Biochemist: The target is the VapC9 PIN-like domain-containing protein from Candidatus Micrarchaeota: MLEAVLDTNFLMLAHQFHVDIFGELRELLGGYKAVTCEGVIRELQRLSLEKGDDSAAARYALKMLKMREVEVKSNAGEVDEWILEYCAKKGAVACTVDKELVEKLKKEGVRVVVLRGKSRLQLA

The starting nanobody, numbered sequentially along its chain, is: QVQLQESGGGLVQAGGSLRLSCVASGRIPDWILRVWFRQAPGKERKFVAAIWSHITDYAESVKGRFTISRDNAKNTVHLQMNSLKPEDTAVYYCHSGDFFDDEEYWGKGTQVTVSS

Folding the sequences together gives this model.
Amino acid sequence: MLEAVLDTNFLMLAHQFHVDIFGELRELLGGYKAVTCEGVIRELQRLSLEKGDDSAAARYALKMLKMREVEVKSNAGEVDEWILEYCAKKGAVACTVDKELVEKLKKEGVRVVVLRGKSRLQLA
Amino acid sequence: QVQLQESGGGLVQAGGSLRLSCVASGRIPDWILRVWFRQAPGKERKFVAAIWSHITDYAESVKGRFTISRDNAKNTVHLQMNSLKPEDTAVYYCHSGDFFDDEEYWGKGTQVTVSS
């Protein structure tokens, strides 16, 4: 089954822009399994301790991960490096809005889902 | 409902060490972040250190001097504070946040005073 790997800032989009990222991914990819890693969970939990909109978005993201039963994989290194390596090895789709990571992923032949116009997901 | 209780605070001379403990009244799962914050007089509460299962994070001002650890058998988190400075003087609070279910728990705090 095709896997879609969710990074921290991509998950926070649902709150920040009122985007149903899981519904949009189903329309874009069809059958897929959402996954993330422990590093993303740690980043979201850390952001939840801050004040303001980022904390609210992070708390929302954590609740969505639980409600959607997103699979959480272990990662040994930094999140960005794990995403790059995992997606390249597994043929997974990466879901990120970090321009630098998007460029690295495309160089490795990994399909990337990004947010366009603050309302829609697209393959980049 | 989980209750958190800090202990181990006190008065210590600069350069000294203290070990704080935070005992939870019930089991807190390993994926739930356990945190130490501190609040100096007249200032906002600030992050000190956090621990997930086996991963830790520290405020820059305490890196290399403070070590957070956990003892799951005793439902306890520790903060070993070495090379203490007067600016470390604060009330130290432990925190456990189950942000998956919108639950947060705070201890009442323990005073740490570092004299010059």

Structural biologist: All the structures and outcomes here come from computed predictions of the interface, not from measurements.

Biochemist: The first step edits the binder's CDR3, with F to Y at positions 99 and 100. F99 lies against the target's S48, L49, R59 and L62, and F100 against L62 and K66. What happens?

Structural biologist: The pair is expected to hurt badly, and the binder can no longer be placed reliably. The added hydroxyls may be hard to bury against leucine, though either edit could be responsible. The starting design remains the running best.

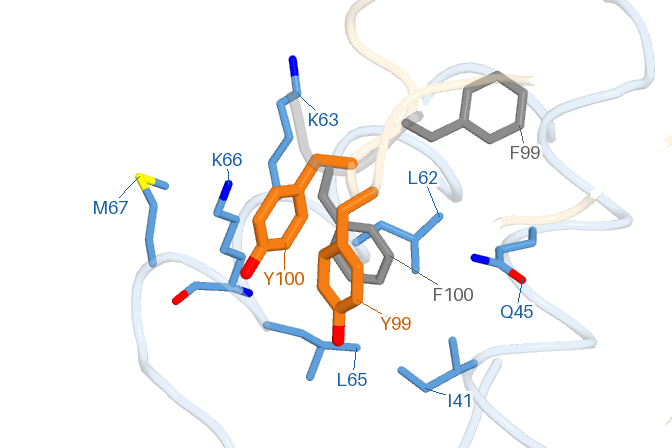
F to Y at positions 99 and 100, overlaid on the earlier pose near target L62 and K66, with old side chains gray, new ones orange and target residues blue. The close-ups each come from a single predicted structure, whose polar contacts are dashed; the description keeps to bonds found in a majority of the models.

Biochemist: Next come H to G at position 54 and D to T at position 57, in CDR2, with G to L at position 97, in CDR3. Only D57 has a lasting contact, a salt bridge to the target's R46.

Structural biologist: These are expected to help greatly, and all three enter the running best. G54 makes no regular contact, T57 rests against the target's R42, Q45 and R46, and L97 reaches R59. The binder shifts, its D30 gaining a salt bridge to target K66 while its E44 loses one to K51. Covering the carbon stems of arginines may pay here, but no single edit can take the credit.

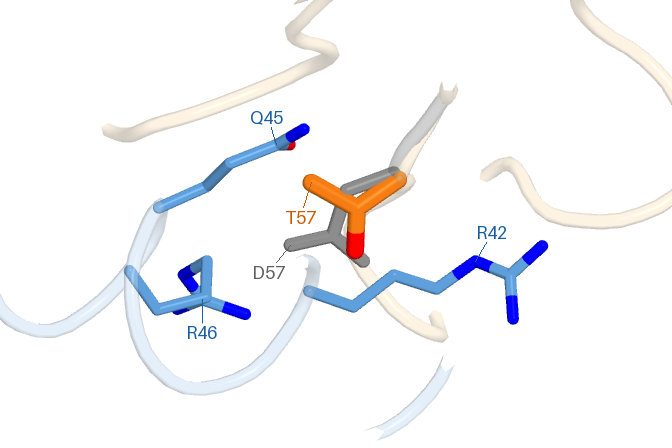
D to T at position 57 beside target R42, Q45 and R46, with the old binder overlaid on the new pose.

Biochemist: What about F to S at position 99? The ring now touches the target's S48, R59 and L62.

Structural biologist: That is expected to hurt, so F99 stays. Serine hydrogen-bonds to the backbone of target R59 but leaves S48 and L62, and the binder's E104 loses its salt bridge to R59. The hydrogen bond apparently cannot replace the ring's broad nonpolar surface.

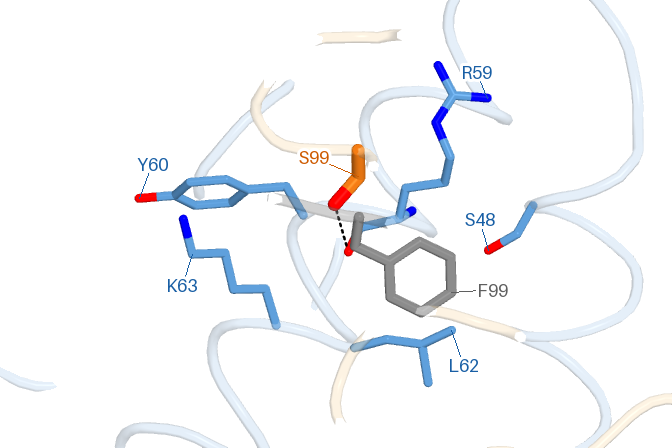
F to S at position 99, with target S48, R59 and L62.

Biochemist: Take V to Y at position 35, in CDR1, and L to Y at position 97. V35 touches the target's L49, and L97 its R59.

Structural biologist: Expect these to hurt severely; both are dropped. No dependable arrangement of the complex emerges. One or both rings may be too bulky for sites that hold aliphatic side chains.

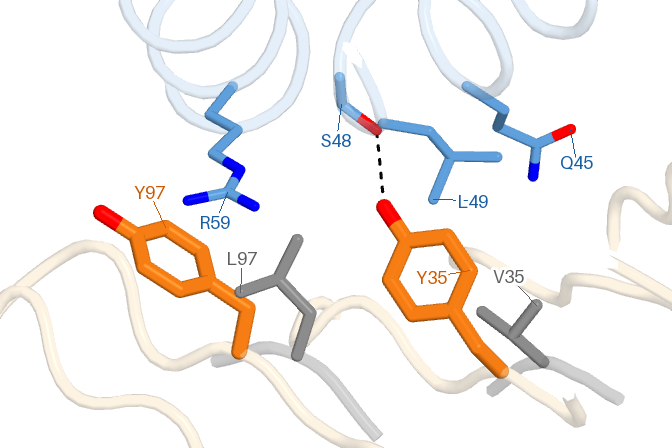
V to Y at position 35 and L to Y at position 97, near target L49 and R59.

Biochemist: And I to L at position 55, with L to F at position 97? I55, in CDR2, touches the target's E38 and I41, and its backbone hydrogen-bonds to Q45. L97 meets R59.

Structural biologist: The combination is expected to hurt a lot and is set aside. L55 still touches target E38 and I41, and F97 still touches R59, but the hydrogen bond goes. The binder's F47 also leaves target R46. Moving the branch point at position 55 may disturb the loop, although the new ring could contribute too.

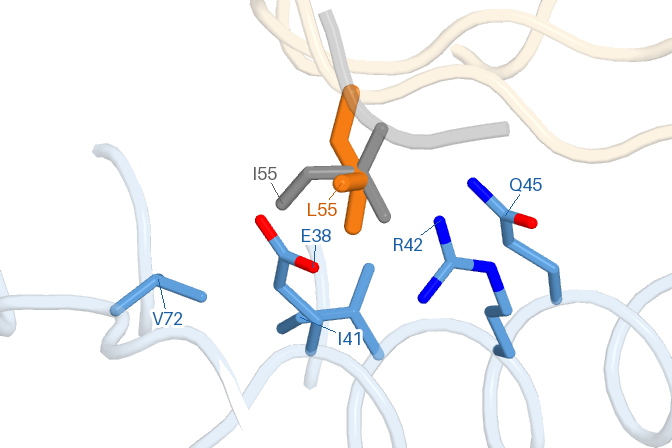
I to L at position 55, with target E38, I41 and Q45.

Biochemist: Then there is F to I at position 100, where the ring now lies along the target's K63 and M67.

Structural biologist: It is expected to hurt, and the running best keeps F100. Isoleucine retains target K63 but loses M67. It is probably too short to reach the methionine, whose sulfur is a good partner for an aromatic ring.

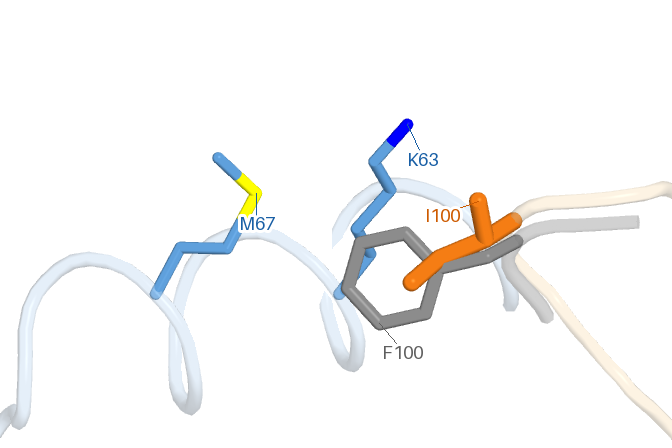
F to I at position 100, with target K63 and M67.

Biochemist: Consider D to I at position 30, in CDR1, with I to S at position 55. D30 pairs with the target's K66, while I55 contacts E38, I41 and Q45.

Structural biologist: Together they are expected to hurt heavily, so neither is kept. The binder's placement becomes uncertain. Isoleucine cannot form the salt bridge and serine offers little to target I41, so either loss might matter.

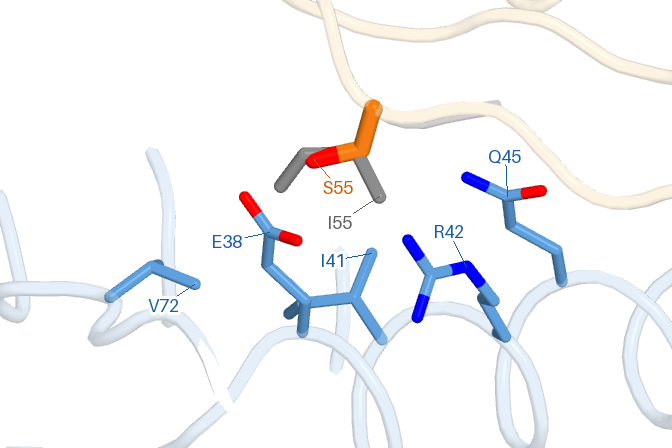
I to S at position 55, overlaid on the earlier pose near target E38, I41 and Q45.

Biochemist: How does V to H at position 35 fare alone? The valine's partner is the target's L49.

Structural biologist: This edit is expected to hurt sharply, and V35 remains. The prediction gives no trustworthy binding position. Histidine, like the earlier tyrosine, brings a larger, more polar ring to a leucine, suggesting that the site prefers something compact and nonpolar.

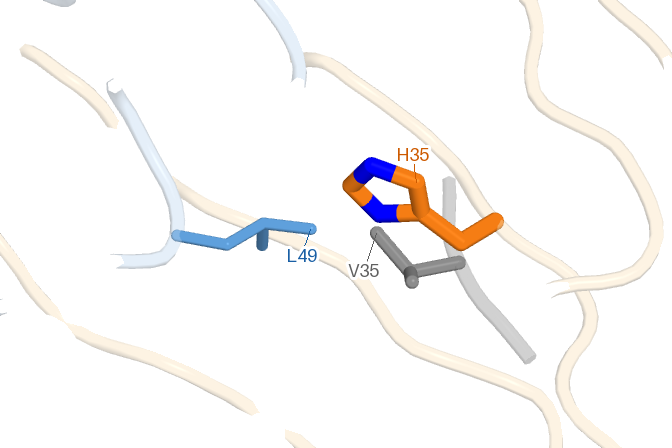
V to H at position 35, beside target L49.

Biochemist: Now I to L at position 55 comes with H to V at position 95, in CDR3. I55 contacts the target's E38, I41 and Q45, and H95 only grazes L49.

Structural biologist: They are expected to hurt a great deal, leaving the running best unchanged. V95 has no persistent partner. L55 touches target E38 and I41 but again lacks the hydrogen bond to Q45, and the binder's L33 leaves target L49. The repeated loss of that bond casts suspicion on leucine, without isolating it.

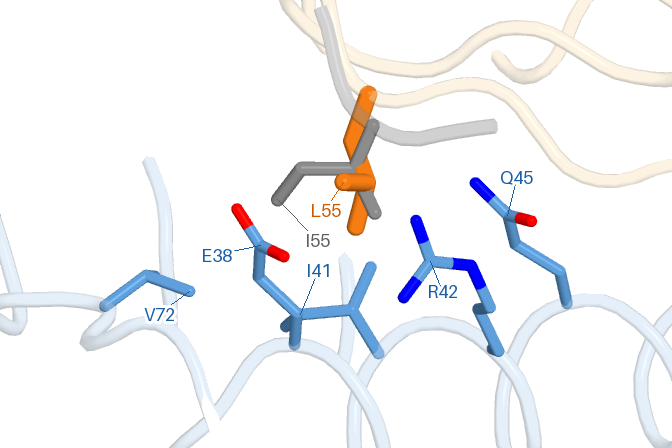
I to L at position 55, among target E38, I41, R42 and Q45.

Biochemist: Suppose we have D to G at position 30, I to T at position 55 and E to A at position 104, in CDR3. D30 and E104 form salt bridges with the target's K66 and R59, and I55 contacts E38, I41 and Q45.

Structural biologist: The set is expected to hurt substantially and is discarded. T55, branched at its beta carbon like isoleucine, preserves those contacts, hydrogen bond included. G30 and A104 lose theirs. Removing acids from this basic surface is a plausible cause, though threonine's polarity may also cost something.

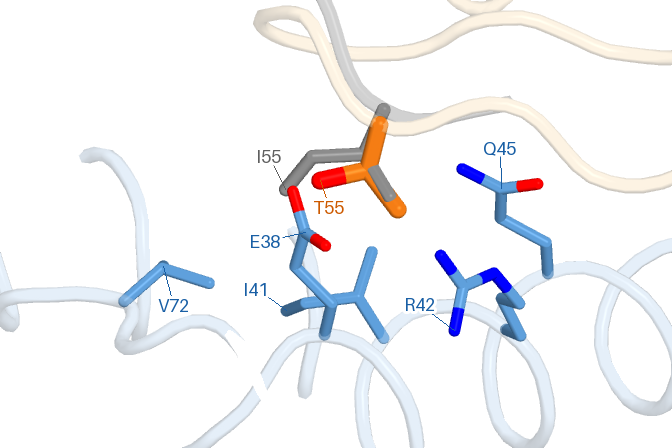
I to T at position 55, with target E38, I41 and Q45.

Biochemist: What of I to W at position 55, T to D at position 56 and F to Y at position 99? I55 contacts the target's E38, I41 and Q45, T56 makes a backbone hydrogen bond with R42, and F99 touches S48, R59 and L62.

Structural biologist: Those are expected to hurt badly, and none carries forward. No convincing complex is predicted. Tryptophan may crowd its site, but the new charge and hydroxyl are suspects as well.

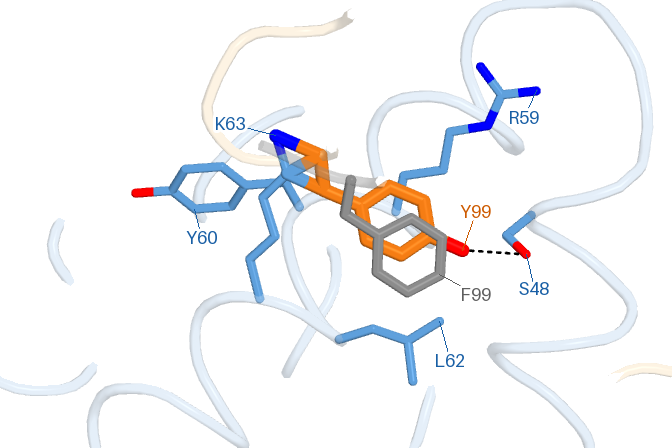
F to Y at position 99, near target S48, R59 and L62.

Biochemist: In CDR1 there is L to W at position 33. The leucine sits against the target's Q45 and L49.

Structural biologist: On its own, that is expected to hurt severely, so L33 stays. The binder has no well-defined placement. Target Q45 and L49 lie a helical turn apart, and the space against them probably fits a leucine but not an indole.

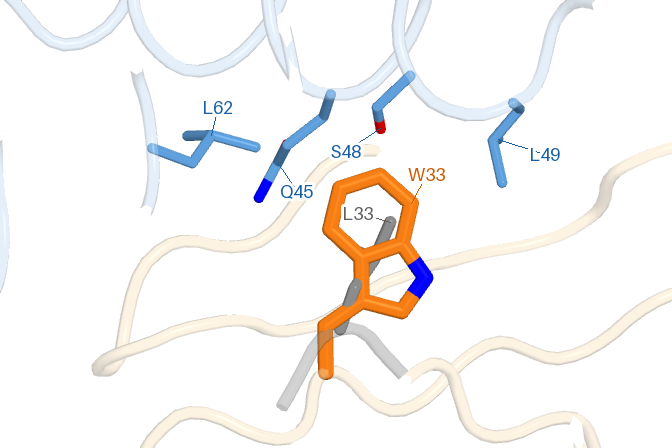
L to W at position 33, near target Q45 and L49.

Biochemist: Another step combines I to Q at position 55, H to V at position 95 and F to E at position 99. I55 contacts the target's E38, I41 and Q45, H95 brushes L49, and F99 touches S48, R59 and L62.

Structural biologist: The trio is expected to hurt and is not kept. Q55 retains target I41 and the hydrogen bond to Q45 but loses E38, and V95 makes no lasting contact. E99 stays by R59 and forms a salt bridge with K63, giving up S48 and L62. The charge pair may only partly offset the lost nonpolar contact.

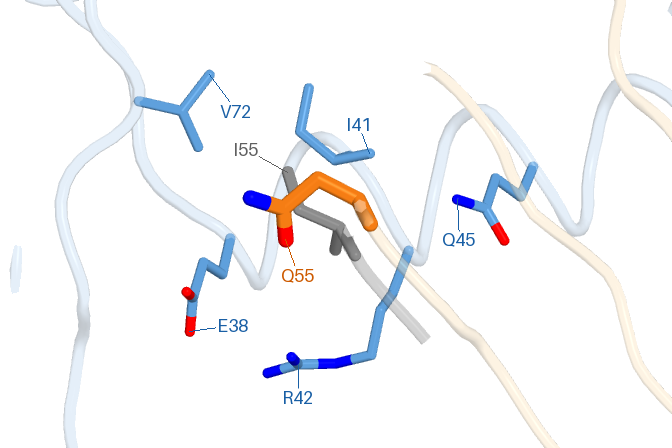
I to Q at position 55, with target E38, I41 and Q45.

Biochemist: What about I to V at position 55 and L to V at position 97? I55 contacts the target's E38, I41 and Q45, and L97 touches R59.

Structural biologist: These are expected to help, and both join the running best. The valines keep the same partners, including the backbone hydrogen bond to target Q45, so the contacts do not explain the gain. Shorter side chains may fit with less strain at one site or both.

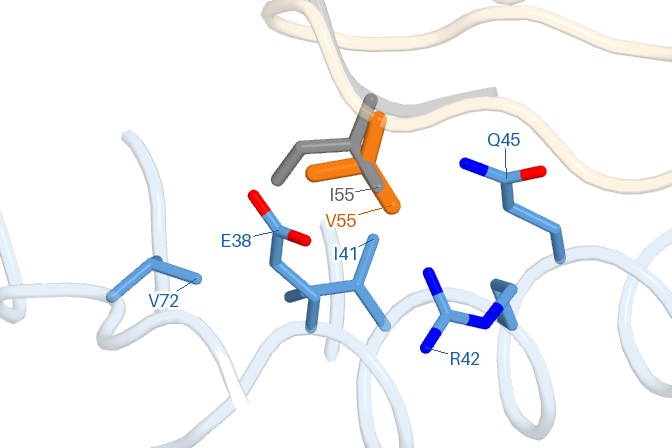
I to V at position 55, with target E38, I41 and Q45.

Biochemist: In CDR2, take W to L at position 52. The tryptophan spans the target's I41, Q45, L62 and K66.

Structural biologist: Leucine is expected to help, and the running best takes it. L52 touches only target Q45, but the binder's W31 gains a hydrogen bond to the backbone of target L62, and its F99 trades S48 for K63. The binder's D30 loses its salt bridge to target K66, and its T57 now leans on Q45 instead of hydrogen-bonding to it. Removing bulk may let neighboring residues settle better.

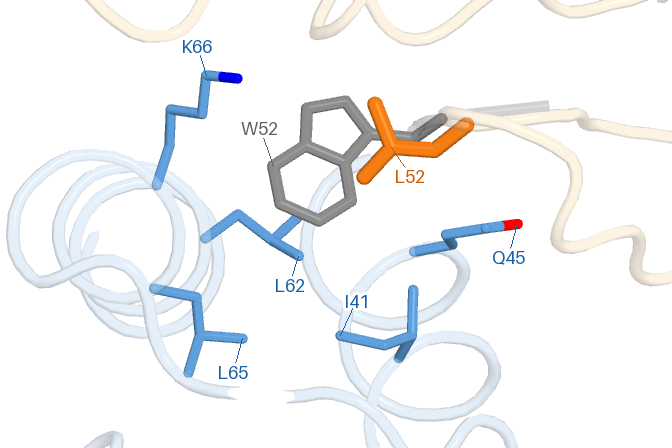
W to L at position 52, with target I41, Q45, L62 and K66.

Biochemist: How about V to L at position 97 and F to Y at position 99? V97 touches the target's R59, and F99 touches R59, L62 and K63.

Structural biologist: The pair is expected to hurt, so both edits are dropped. Each residue keeps its partners, but the binder's W31 loses its hydrogen bond to target L62. Added bulk at either site may nudge the binder out of position.

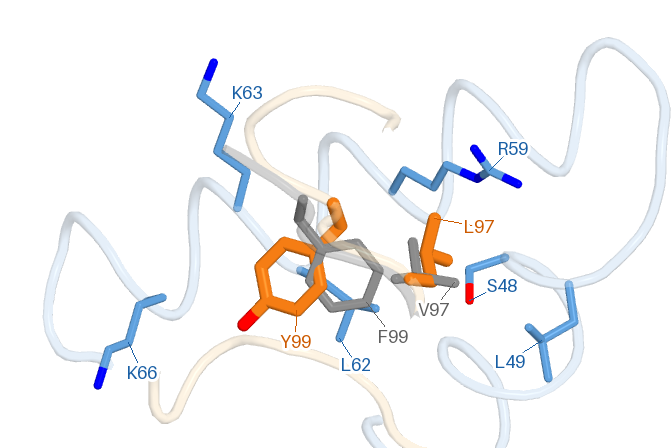
V to L at position 97 and F to Y at position 99, near target R59, L62 and K63.

Biochemist: And L to F at position 52, with V to I at position 97? L52 touches the target's Q45, and V97 its R59.

Structural biologist: They are expected to hurt greatly, and the running best stands. F52 adds target L62, I97 keeps R59, and the binder's D30 regains its salt bridge to K66. Yet the binder's W31 loses its hydrogen bond, T57 leaves target R46, and F99 leaves K63. A ring at position 52 may get in the way, as tryptophan seemed to, though isoleucine could share the blame.

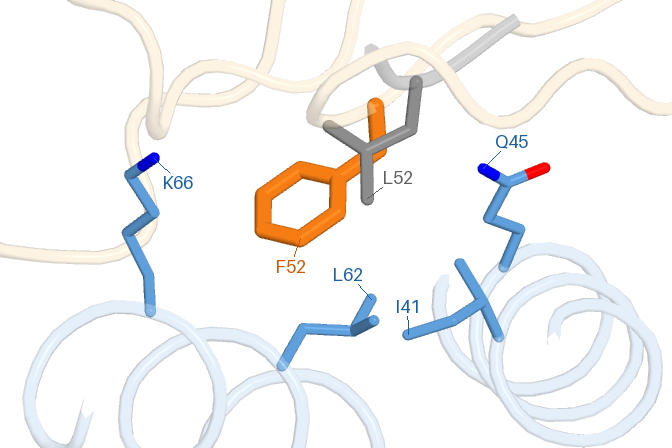
L to F at position 52, near target Q45 and L62.

Biochemist: Which design is best overall?

Structural biologist: The one carrying L52, G54, V55, T57 and V97. Its interface is confidently predicted, and together its edits are expected to help greatly relative to the start.

Its sequence is: QVQLQESGGGLVQAGGSLRLSCVASGRIPDWILRVWFRQAPGKERKFVAAILSGVTTYAESVKGRFTISRDNAKNTVHLQMNSLKPEDTAVYYCHSVDFFDDEEYWGKGTQVTVSS

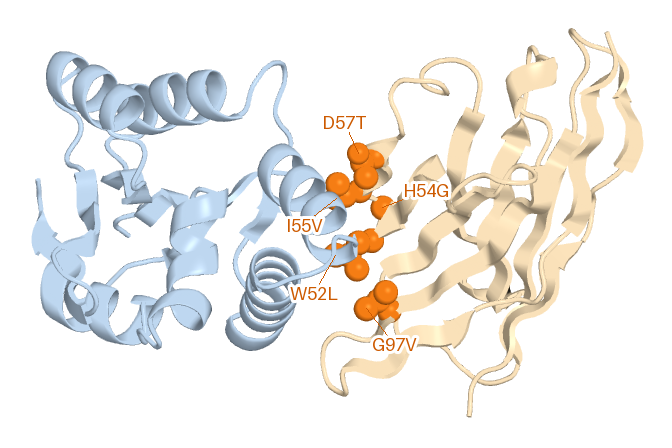
The whole final complex, with the target pale blue, the binder pale orange and side chains that differ from the start as orange spheres.

Biochemist: So what does this target want from a binder?

Structural biologist: The predictions favor closely fitting nonpolar side chains against its helices. The binder's L33, V35, F37 and F47 gather around target L49, and leave little apparent room for a ring at position 33 or 35. Leucine is favored over tryptophan at position 52, with W31 hydrogen-bonding to the backbone of target L62. Compact, beta-branched residues appear to suit positions 55, 57 and 97, although those edits always come in groups: V55 faces target E38, I41 and R42 while its backbone bonds to Q45, T57 lies along R42, Q45 and R46, and V97 meets R59.

Phenylalanine is favored at positions 99 and 100, covering target R59, L62, K63, K66 and M67 between them. The binder's E104 keeps its salt bridge to target R59, whereas the bridges from positions 30 and 57 seem dispensable. The predictions argue against shrinking the two CDR3 rings, making position 99 polar, or adding bulk at the compact sites simply to touch more of the target.